User: Shikimate kinase from Staphylococcus presents a site where phosphate-binding loops and charged side chains lie among hydrophobic patches. How can a 64-residue minibinder satisfy both kinds of chemistry?

Target: MKKQIQKNEPLILIGFMGTGKSTLGEYIAFHENKTFADLDKVIEETVGKSIPSIFKDHGESKFRELEGEFLCESLEKYDIISTGGGIVESTSAMNTLSNLNNIIWLDTDIEIIYNRIKNDSNRPNASNKAFDDLKRLYLSRLSRYNEIAFSRIDTNIDIDILYQNLMNILNANDQYWRA

Starting binder: SLAEFYDFIDELRDILKNGKKLSGEQREELKEFYKEYPDEFFRLLDYMYESDDYAQELFQIVIS

Structure prediction before any mutation:
């Protein structure tokens, strides 16, 4: 399916953990004077439970339903929405995302993601169970990110350059996004 | 059980949010839960990393 940027749709940031979705979303919102929501925080605040508590009390499948519900509600409230990395596992969210256009997939090498989560970029990578487990989850989601994204952006660059690149995408053809 | 795992993660999150350190027993228990539920750990970590500053500490425990 071929997507085109729609100047009046919200910006949706998708991607695996450690790619900086919320950091970039807040950065854009600040510089563009727009509103921002982290969908996972919206879910927790509205339900009144932590996500682990939702998983325990209702199961992971219920959380995936809530992702779809709150994504739809958030589209009418916010200019920029960052999503959890697992949103592509929600059938209802995927149905909604498939009909949206301004979806930017933030990505980078899994080794860079691992080092960011580990918070030790100076240690040599060694093959180990935790890296293999993380990589397995990452790989399991890639095709679904690719299916719904308008564009993929590599986040292994400075945030001000990342911001400029994203705004060039959103403002293509002299049509200014949410001006 | 998986329910016990989710309760435990939520408990650790609350401790860390209150500026407290995890005990040695809690650290070892996290490692034992991770051995049983590695996929579930990373699915929760995915949420916690973007929304919660304490995710890196939990990850460092399981790799130590």
């Amino acid at each position: 399916m071929k997507k085109q940027i729609q100047k009046n749709e919200p910006l949706i940031l998708i991607g695996f953990m450690g790619t900086g979705k919320s950091t970039l979303g807040e950065y854009i919102a600040f510089h563009e004077n727009k509103t921002f929501a982290d969908l996972d925080k919206v879910i927790e605040e509205t339900v009144g439970k932590s996500i682990p508590s939702i998983f325990k009390d209702h199961g992971e499948s219920k959380f995936r339903e809530l992702e779809g519900e709150f994504l739809c509600e958030s589209l009418e409230k916010y200019d920029i929405i960052s999503t959890g990395g697992g949103i592509v596992e929600s059938t209802s969210a995927m149905n909604t995302l498939s009909n949206l256009n301004n979806i930017i997939w933030l990505d980078t090498d899994i080794e860079i993601i691992y080092n960011r989560i580990k918070n030790d970029s100076n240690r040599p990578n060694a093959s180990n169970k935790a890296f293999d487990d993380l990589k397995r989850l990452y790989l399991s989601r890639l095709s679904r990110y690719n299916e719904i994204a308008f564009s993929r952006i590599d986040t292994n660059i400075d945030i001000d350059i990342l911001y400029q690149n994203l705004m060039n995408i959103l403002n293509a053809n002299d049509q200014y996004w949410r001006a | 059980s998986l329910a016990e795992f989710y309760d435990f993660i939520d408990e650790l999150r609350d401790i860390l949010k209150n500026g407290k350190k995890l005990s040695g027993e809690q650290r070892e228990e996290l490692k034992e839960f991770y051995k049983e539920y590695p996929d579930e750990f990373f699915r929760l970590l995915d949420y916690m990393y973007e929304s919660d500053d304490y995710a890196q500490e939990l990850f460092q425990i399981v790799i130590s």

Model: We can explore that by comparing each variant with the reference, the best design so far. The structures and binding effects, however plausible, are computed rather than measured.

User: Binder Pro38 grazes target Lys129 and Asp133, and Gln60 hydrogen-bonds to the target's Lys118 backbone. What are P38F and Q60K likely to do to binding?

Model: Likely diminish it greatly. Phe38 rests on Asp133, but Lys60 loses the hydrogen bond. Either mutation could be responsible.

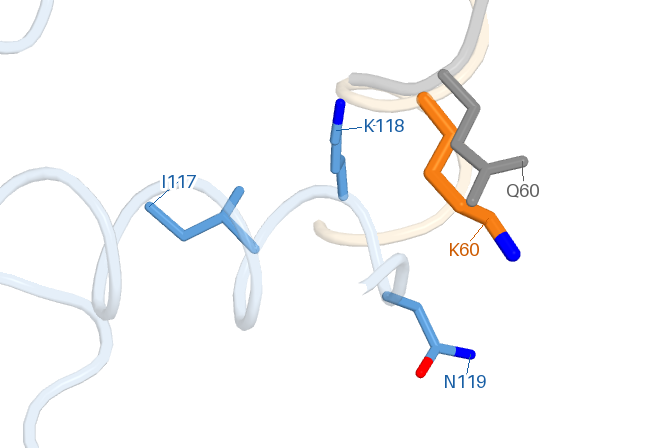
Q60K near target Ile117, Lys118 and Asn119, with the old side chain gray, the new one orange and target residues blue. Throughout, dashed lines are the polar contacts of just the one model drawn; the text counts only contacts that most of the models share.

User: Binder Arg13 pairs with target Glu44, while Arg43 pairs with target Glu60 and touches Leu137. Would R13I with R43K make a stronger or weaker candidate?

Model: Neither; it seems equivalent, so the reference stays. Ile13 gives up its salt bridge, while Lys43 pairs with target Glu60 and Glu89, perhaps compensating.

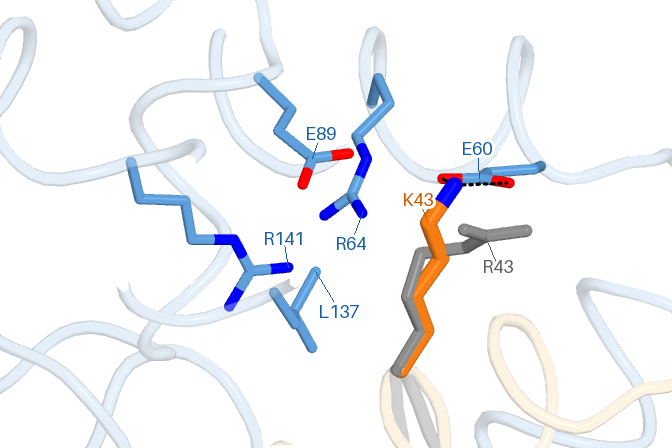
R43K with target Glu60, Glu89 and Leu137.

User: R43Y replaces that same arginine, and Y49F alters a helix 3 tyrosine lying on target Met17, Gly18 and Ile117. Is my colleague right that this variant binds more poorly?

Model: Yes, according to the prediction. Tyr43 touches target Glu60 without a salt bridge, and Phe49 loses Met17. The missing positive charge may matter.

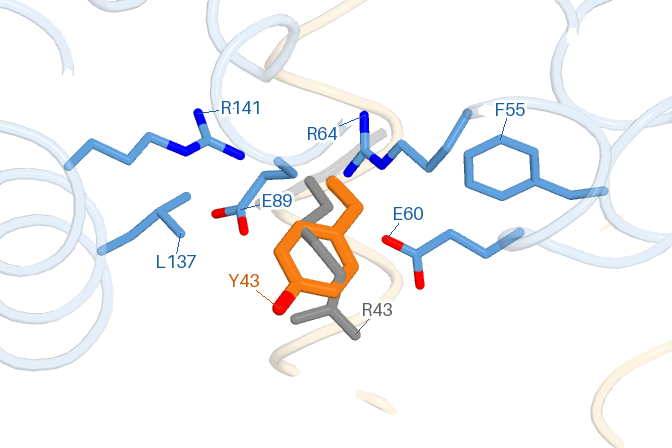
R43Y with target Glu60, Glu89 and Leu137.

User: Y49S changes that tyrosine too, and I63W replaces a helix 4 residue touching target Lys118. Is this a stronger binder?

Model: No, it is predicted to be weaker. Trp63 spreads across target Tyr114, Ile117, Lys118, Ala130 and Leu134, but Ser49 abandons the Met17 patch, a loss that may outweigh the added packing.

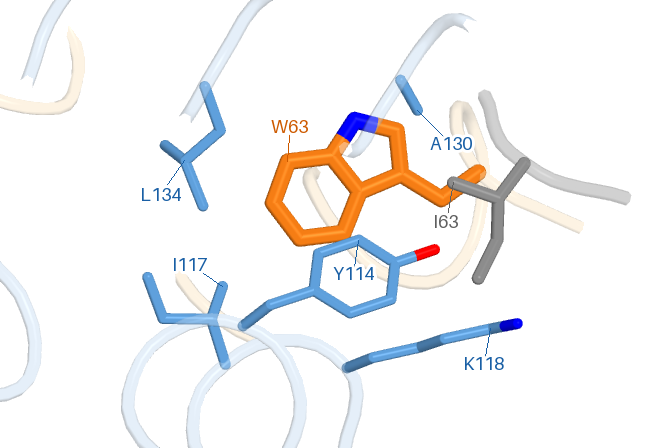
I63W with target Tyr114, Ile117, Lys118, Ala130 and Leu134.

User: Binder Tyr47 lies against target Asp40 and Ile51, and loop residue Glu50 engages target Lys21 and Ser22. Which direction does binding move with Y47Q and E50D?

Model: Upward in the model, making this the reference. Gln47 hydrogen-bonds to target Asp40, Arg64 and Glu67, while Asp50 keeps the Lys21 salt bridge. An amide both donates and accepts hydrogen bonds, which plausibly suits these mixed charges.

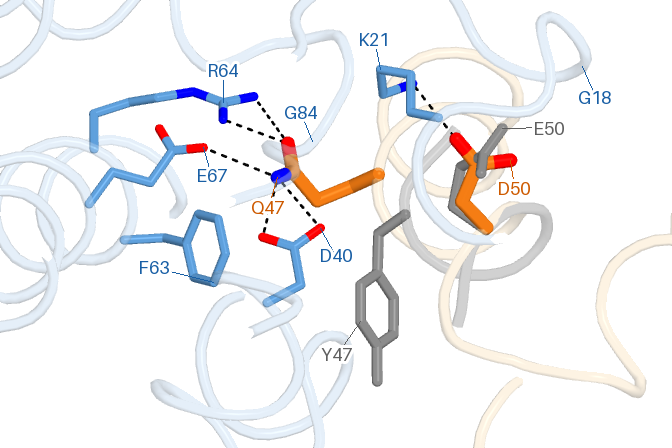
Y47Q and E50D with target Lys21, Asp40, Arg64 and Glu67.

User: Binder Ala3 brushes target Lys56, and Tyr49 still covers the Met17 patch. Do A3R and Y49I reduce binding?

Model: No, predicted binding holds, and the reference stands. Arg3 lies along Lys56, and Ile49 keeps target Met17 and Ile117, suggesting that a ring is not essential there.

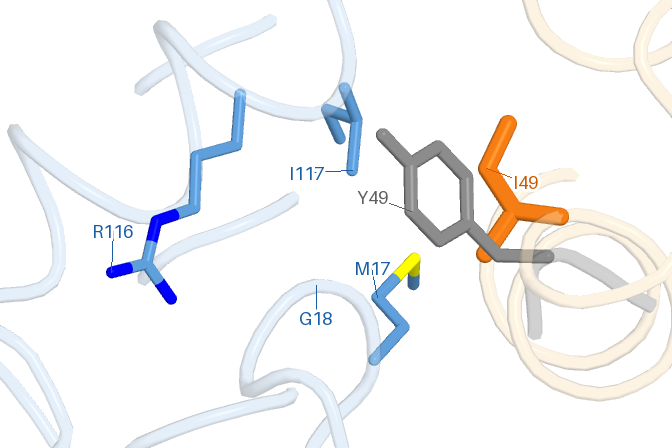
Y49I with target Met17, Gly18 and Ile117.

User: Binder Leu44, in helix 3, sits on target Pro52 and Phe55. What is L44W likely to do alongside Y49R at the Met17 patch?

Model: Likely weaken binding sharply. Trp44 loses Phe55, while Arg49 brings charge against target Met17 and Ile117. Both could be poor fits.

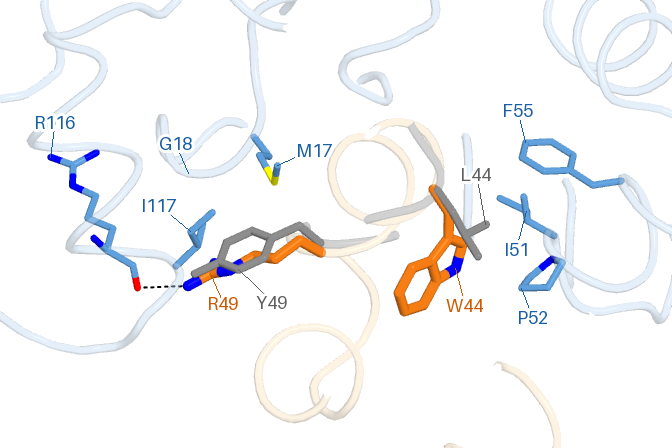
Y49R and L44W with target Met17, Ile117, Pro52 and Phe55.

User: Binder Ser51, in the loop, touches target Lys41, and Phe59 contacts target Tyr114, Ile117 and Lys118. Would S51Y with F59L be stronger or weaker?

Model: Stronger, it seems, and both carry forward. Tyr51 covers target Asp38, Asp40, Lys41 and Ile51 and hydrogen-bonds to Glu44, while Leu59 retains only Ile117. The ring's wider reach may explain the gain.

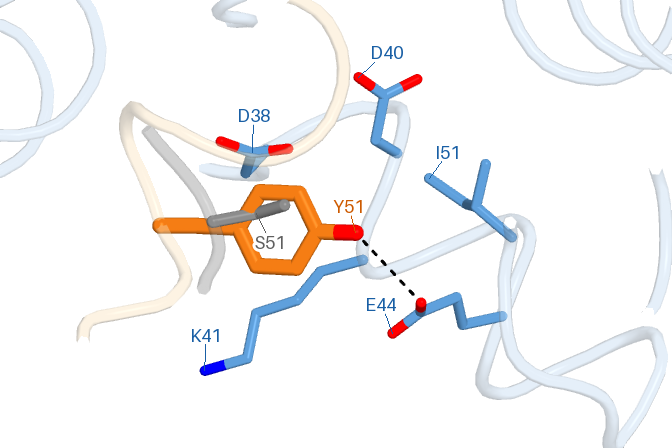
S51Y with target Asp38, Asp40, Lys41, Glu44 and Ile51.

User: Q47A replaces the glutamine bonded to target Asp40, Arg64 and Glu67. I63H replaces an isoleucine now touching target Tyr114, Ile117, Lys118 and Ala130. My colleague expects poorer binding; do you?

Model: Yes, the prediction agrees. His63 hydrogen-bonds to target Tyr114 and Asn128, but Ala47 cannot maintain the glutamine's network, a plausible cost.

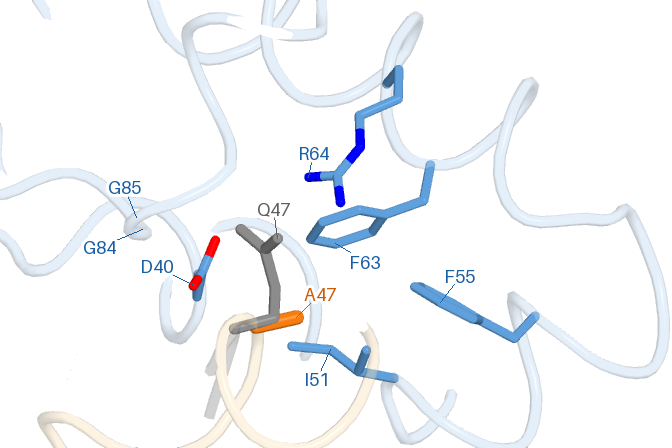
Q47A with target Asp40, Ile51, Phe63 and Arg64.

User: Binder Tyr6, in helix 1, meets target Pro52, Phe55 and Lys56, while Leu44 meets target Ile51, Pro52 and Phe55. Do Y6F and L44F give a stronger binder?

Model: No, a much weaker one in the model. Both rings keep the same partners, so the contacts do not explain the drop.

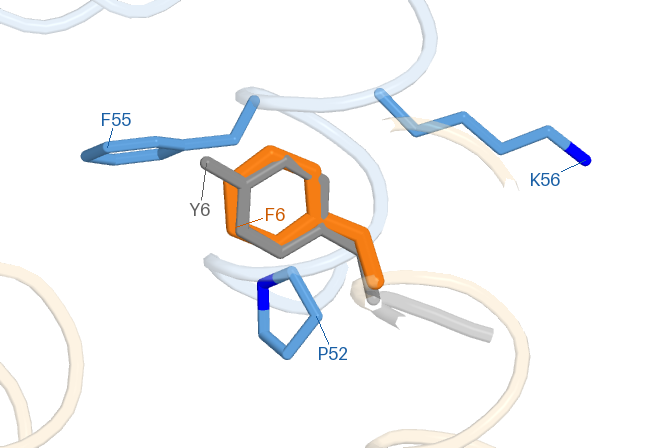
Y6F with target Pro52, Phe55 and Lys56.

User: Binder Asp7 pairs with target Lys56, and Asp50 engages target Lys21 and the Gly18 backbone. Which way does binding move with D7V and D50E?

Model: Nowhere; the prediction stays flat, so neither is kept. Val7 loses its salt bridge, while Glu50 keeps Lys21 and adds backbone hydrogen bonds along target Gly20 to Ser22. Either acid seems acceptable in this loop.

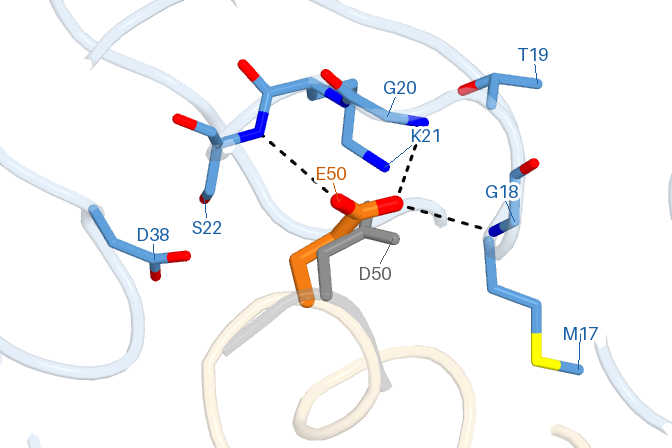
D50E with target Gly18, Gly20, Lys21 and Ser22.

User: Binder Asp46, in helix 3, pairs with target Arg141 and hydrogen-bonds to the Met17 and Gly86 backbones. Does D46Y reduce binding when joined by Y6I at the Pro52 patch?

Model: Yes, predicted binding falls steeply. The model cannot place this binder reliably, so its contacts are unknown. Tyrosine may be too bulky between these target loops.

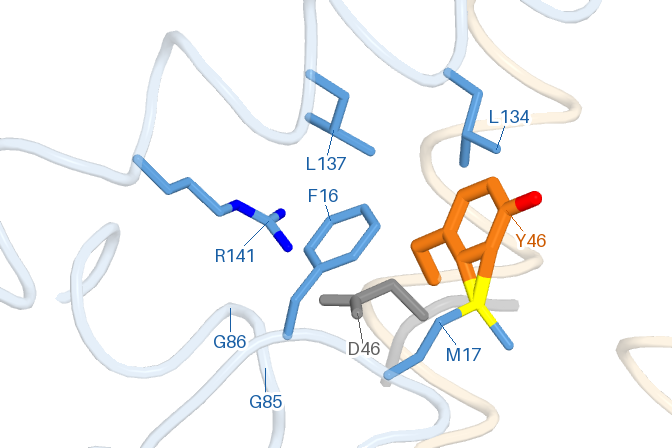
D46Y near target Met17, Gly85, Gly86 and Arg141.

User: What are P38L and D50F likely to do, given the proline's light touch on target Lys129 and Asp133 and the aspartate's bond to Lys21?

Model: Likely diminish binding greatly. Leu38 leans on both neighbours, and Phe50 covers target Met17 to Gly20 without the salt bridge. A ring probably makes a poor phosphate substitute, though losing the proline may also hurt.

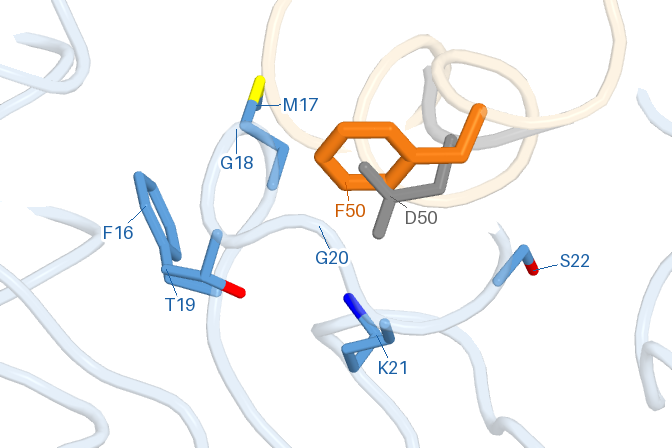
D50F with target Met17, Gly18, Thr19, Gly20 and Lys21.

User: D7N changes the binder's partner for target Lys56, and L44E its leucine on target Ile51, Pro52 and Phe55. Stronger or weaker?

Model: Weaker, it seems. Asn7 loses the salt bridge, and the new glutamate puts charge against that hydrophobic trio, which is probably costly.

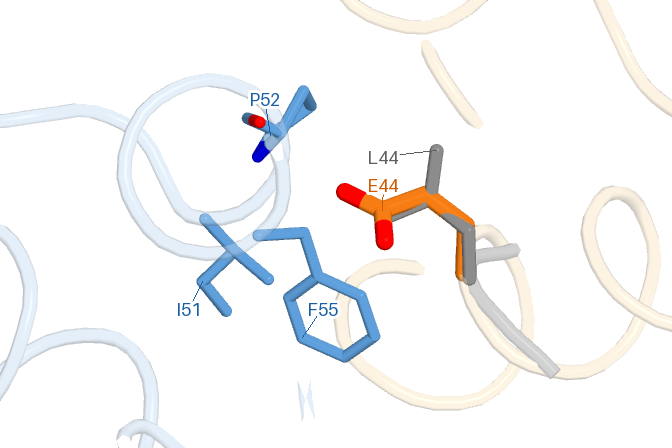
L44E with target Ile51, Pro52 and Phe55.

User: With D7N and L44F at those same contacts, my colleague expects poorer binding than the reference. Is that so?

Model: Yes, far poorer as modelled. Phe44 keeps only target Pro52. Since both variants share D7N, phenylalanine appears worse here than glutamate, perhaps because space is tight.

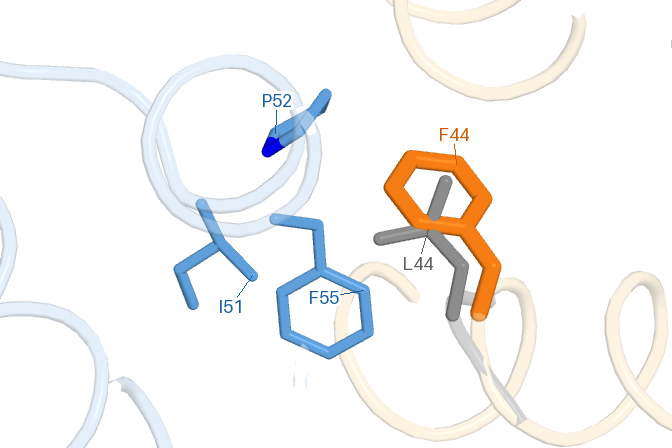
L44F with target Ile51, Pro52 and Phe55.

User: D46G removes the binder's link to target Arg141, and Y51H replaces the ring spanning target Asp38 to Glu44 and Ile51. Is this a stronger binder?

Model: Yes, it is predicted to be stronger and becomes the reference. Gly46 merely grazes target Met17, and His51 keeps Asp38, Asp40 and Lys41. Lost contacts do not explain a gain, though burying the aspartate may have carried a cost.

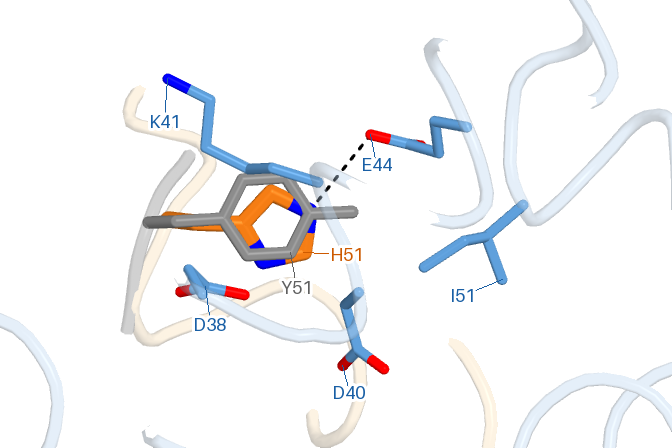
Y51H with target Asp38, Asp40, Lys41 and Glu44.

User: Binder Phe42 rests on target Ala130, Asp133 and Leu134, and Leu44 on the Pro52 patch. Where does binding go with F42L and L44V?

Model: It stays level in the model, so the reference remains. Leu42 keeps only Asp133, while Val44 retains target Ile51, Pro52 and Phe55, consistent with a preference for compact hydrophobic residues there.

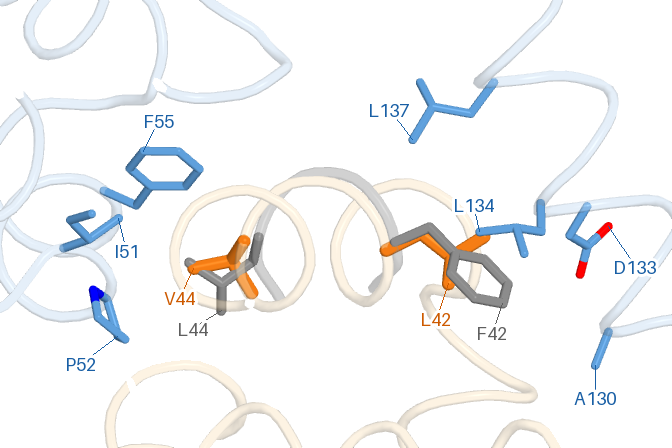
F42L and L44V with target Ile51, Pro52, Phe55, Ala130, Asp133 and Leu134.

User: Which design comes out best?

Model: The one carrying D46G, Y47Q, E50D, S51H and F59L. It is predicted to bind far better than the start, with a confidently modelled interface.

Final binder: SLAEFYDFIDELRDILKNGKKLSGEQREELKEFYKEYPDEFFRLLGQMYDHDDYAQELLQIVIS

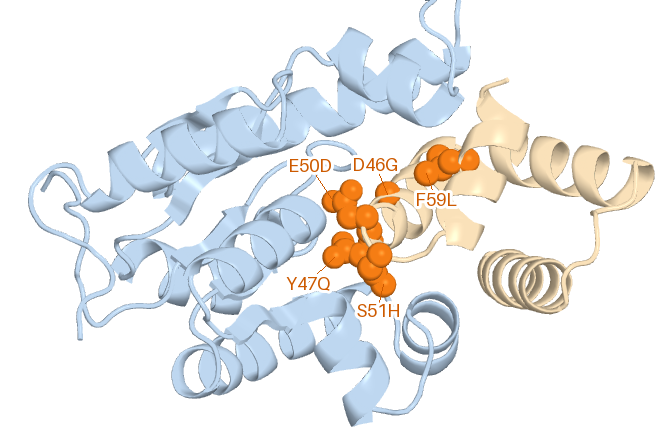
The final complex, with the target pale blue, the binder pale orange and side chains differing from the start as orange spheres.

User: What does this target want from a binder?

Model: The predictions favor an interface centred on helix 3 and the following loop, though paired mutations leave individual credit uncertain. Binder position 43 suits a positive charge near target Glu60 and Glu89, and 44 suits leucine or valine on Ile51, Pro52 and Phe55. Position 47 suits glutamine among target Asp40, Arg64 and Glu67, and 49 tyrosine or isoleucine on Met17 and Ile117. Position 50 suits an acid at target Lys21, and 51 histidine or tyrosine over Asp40 and Lys41. Glycine works at 46, while binder Tyr6 and Ile63 supply flanking packing.

The predictions disfavor variants with aromatics or glutamate at 44, tyrosine at 46, serine or arginine at 49, phenylalanine at 50, or large hydrophobic replacements for binder Pro38.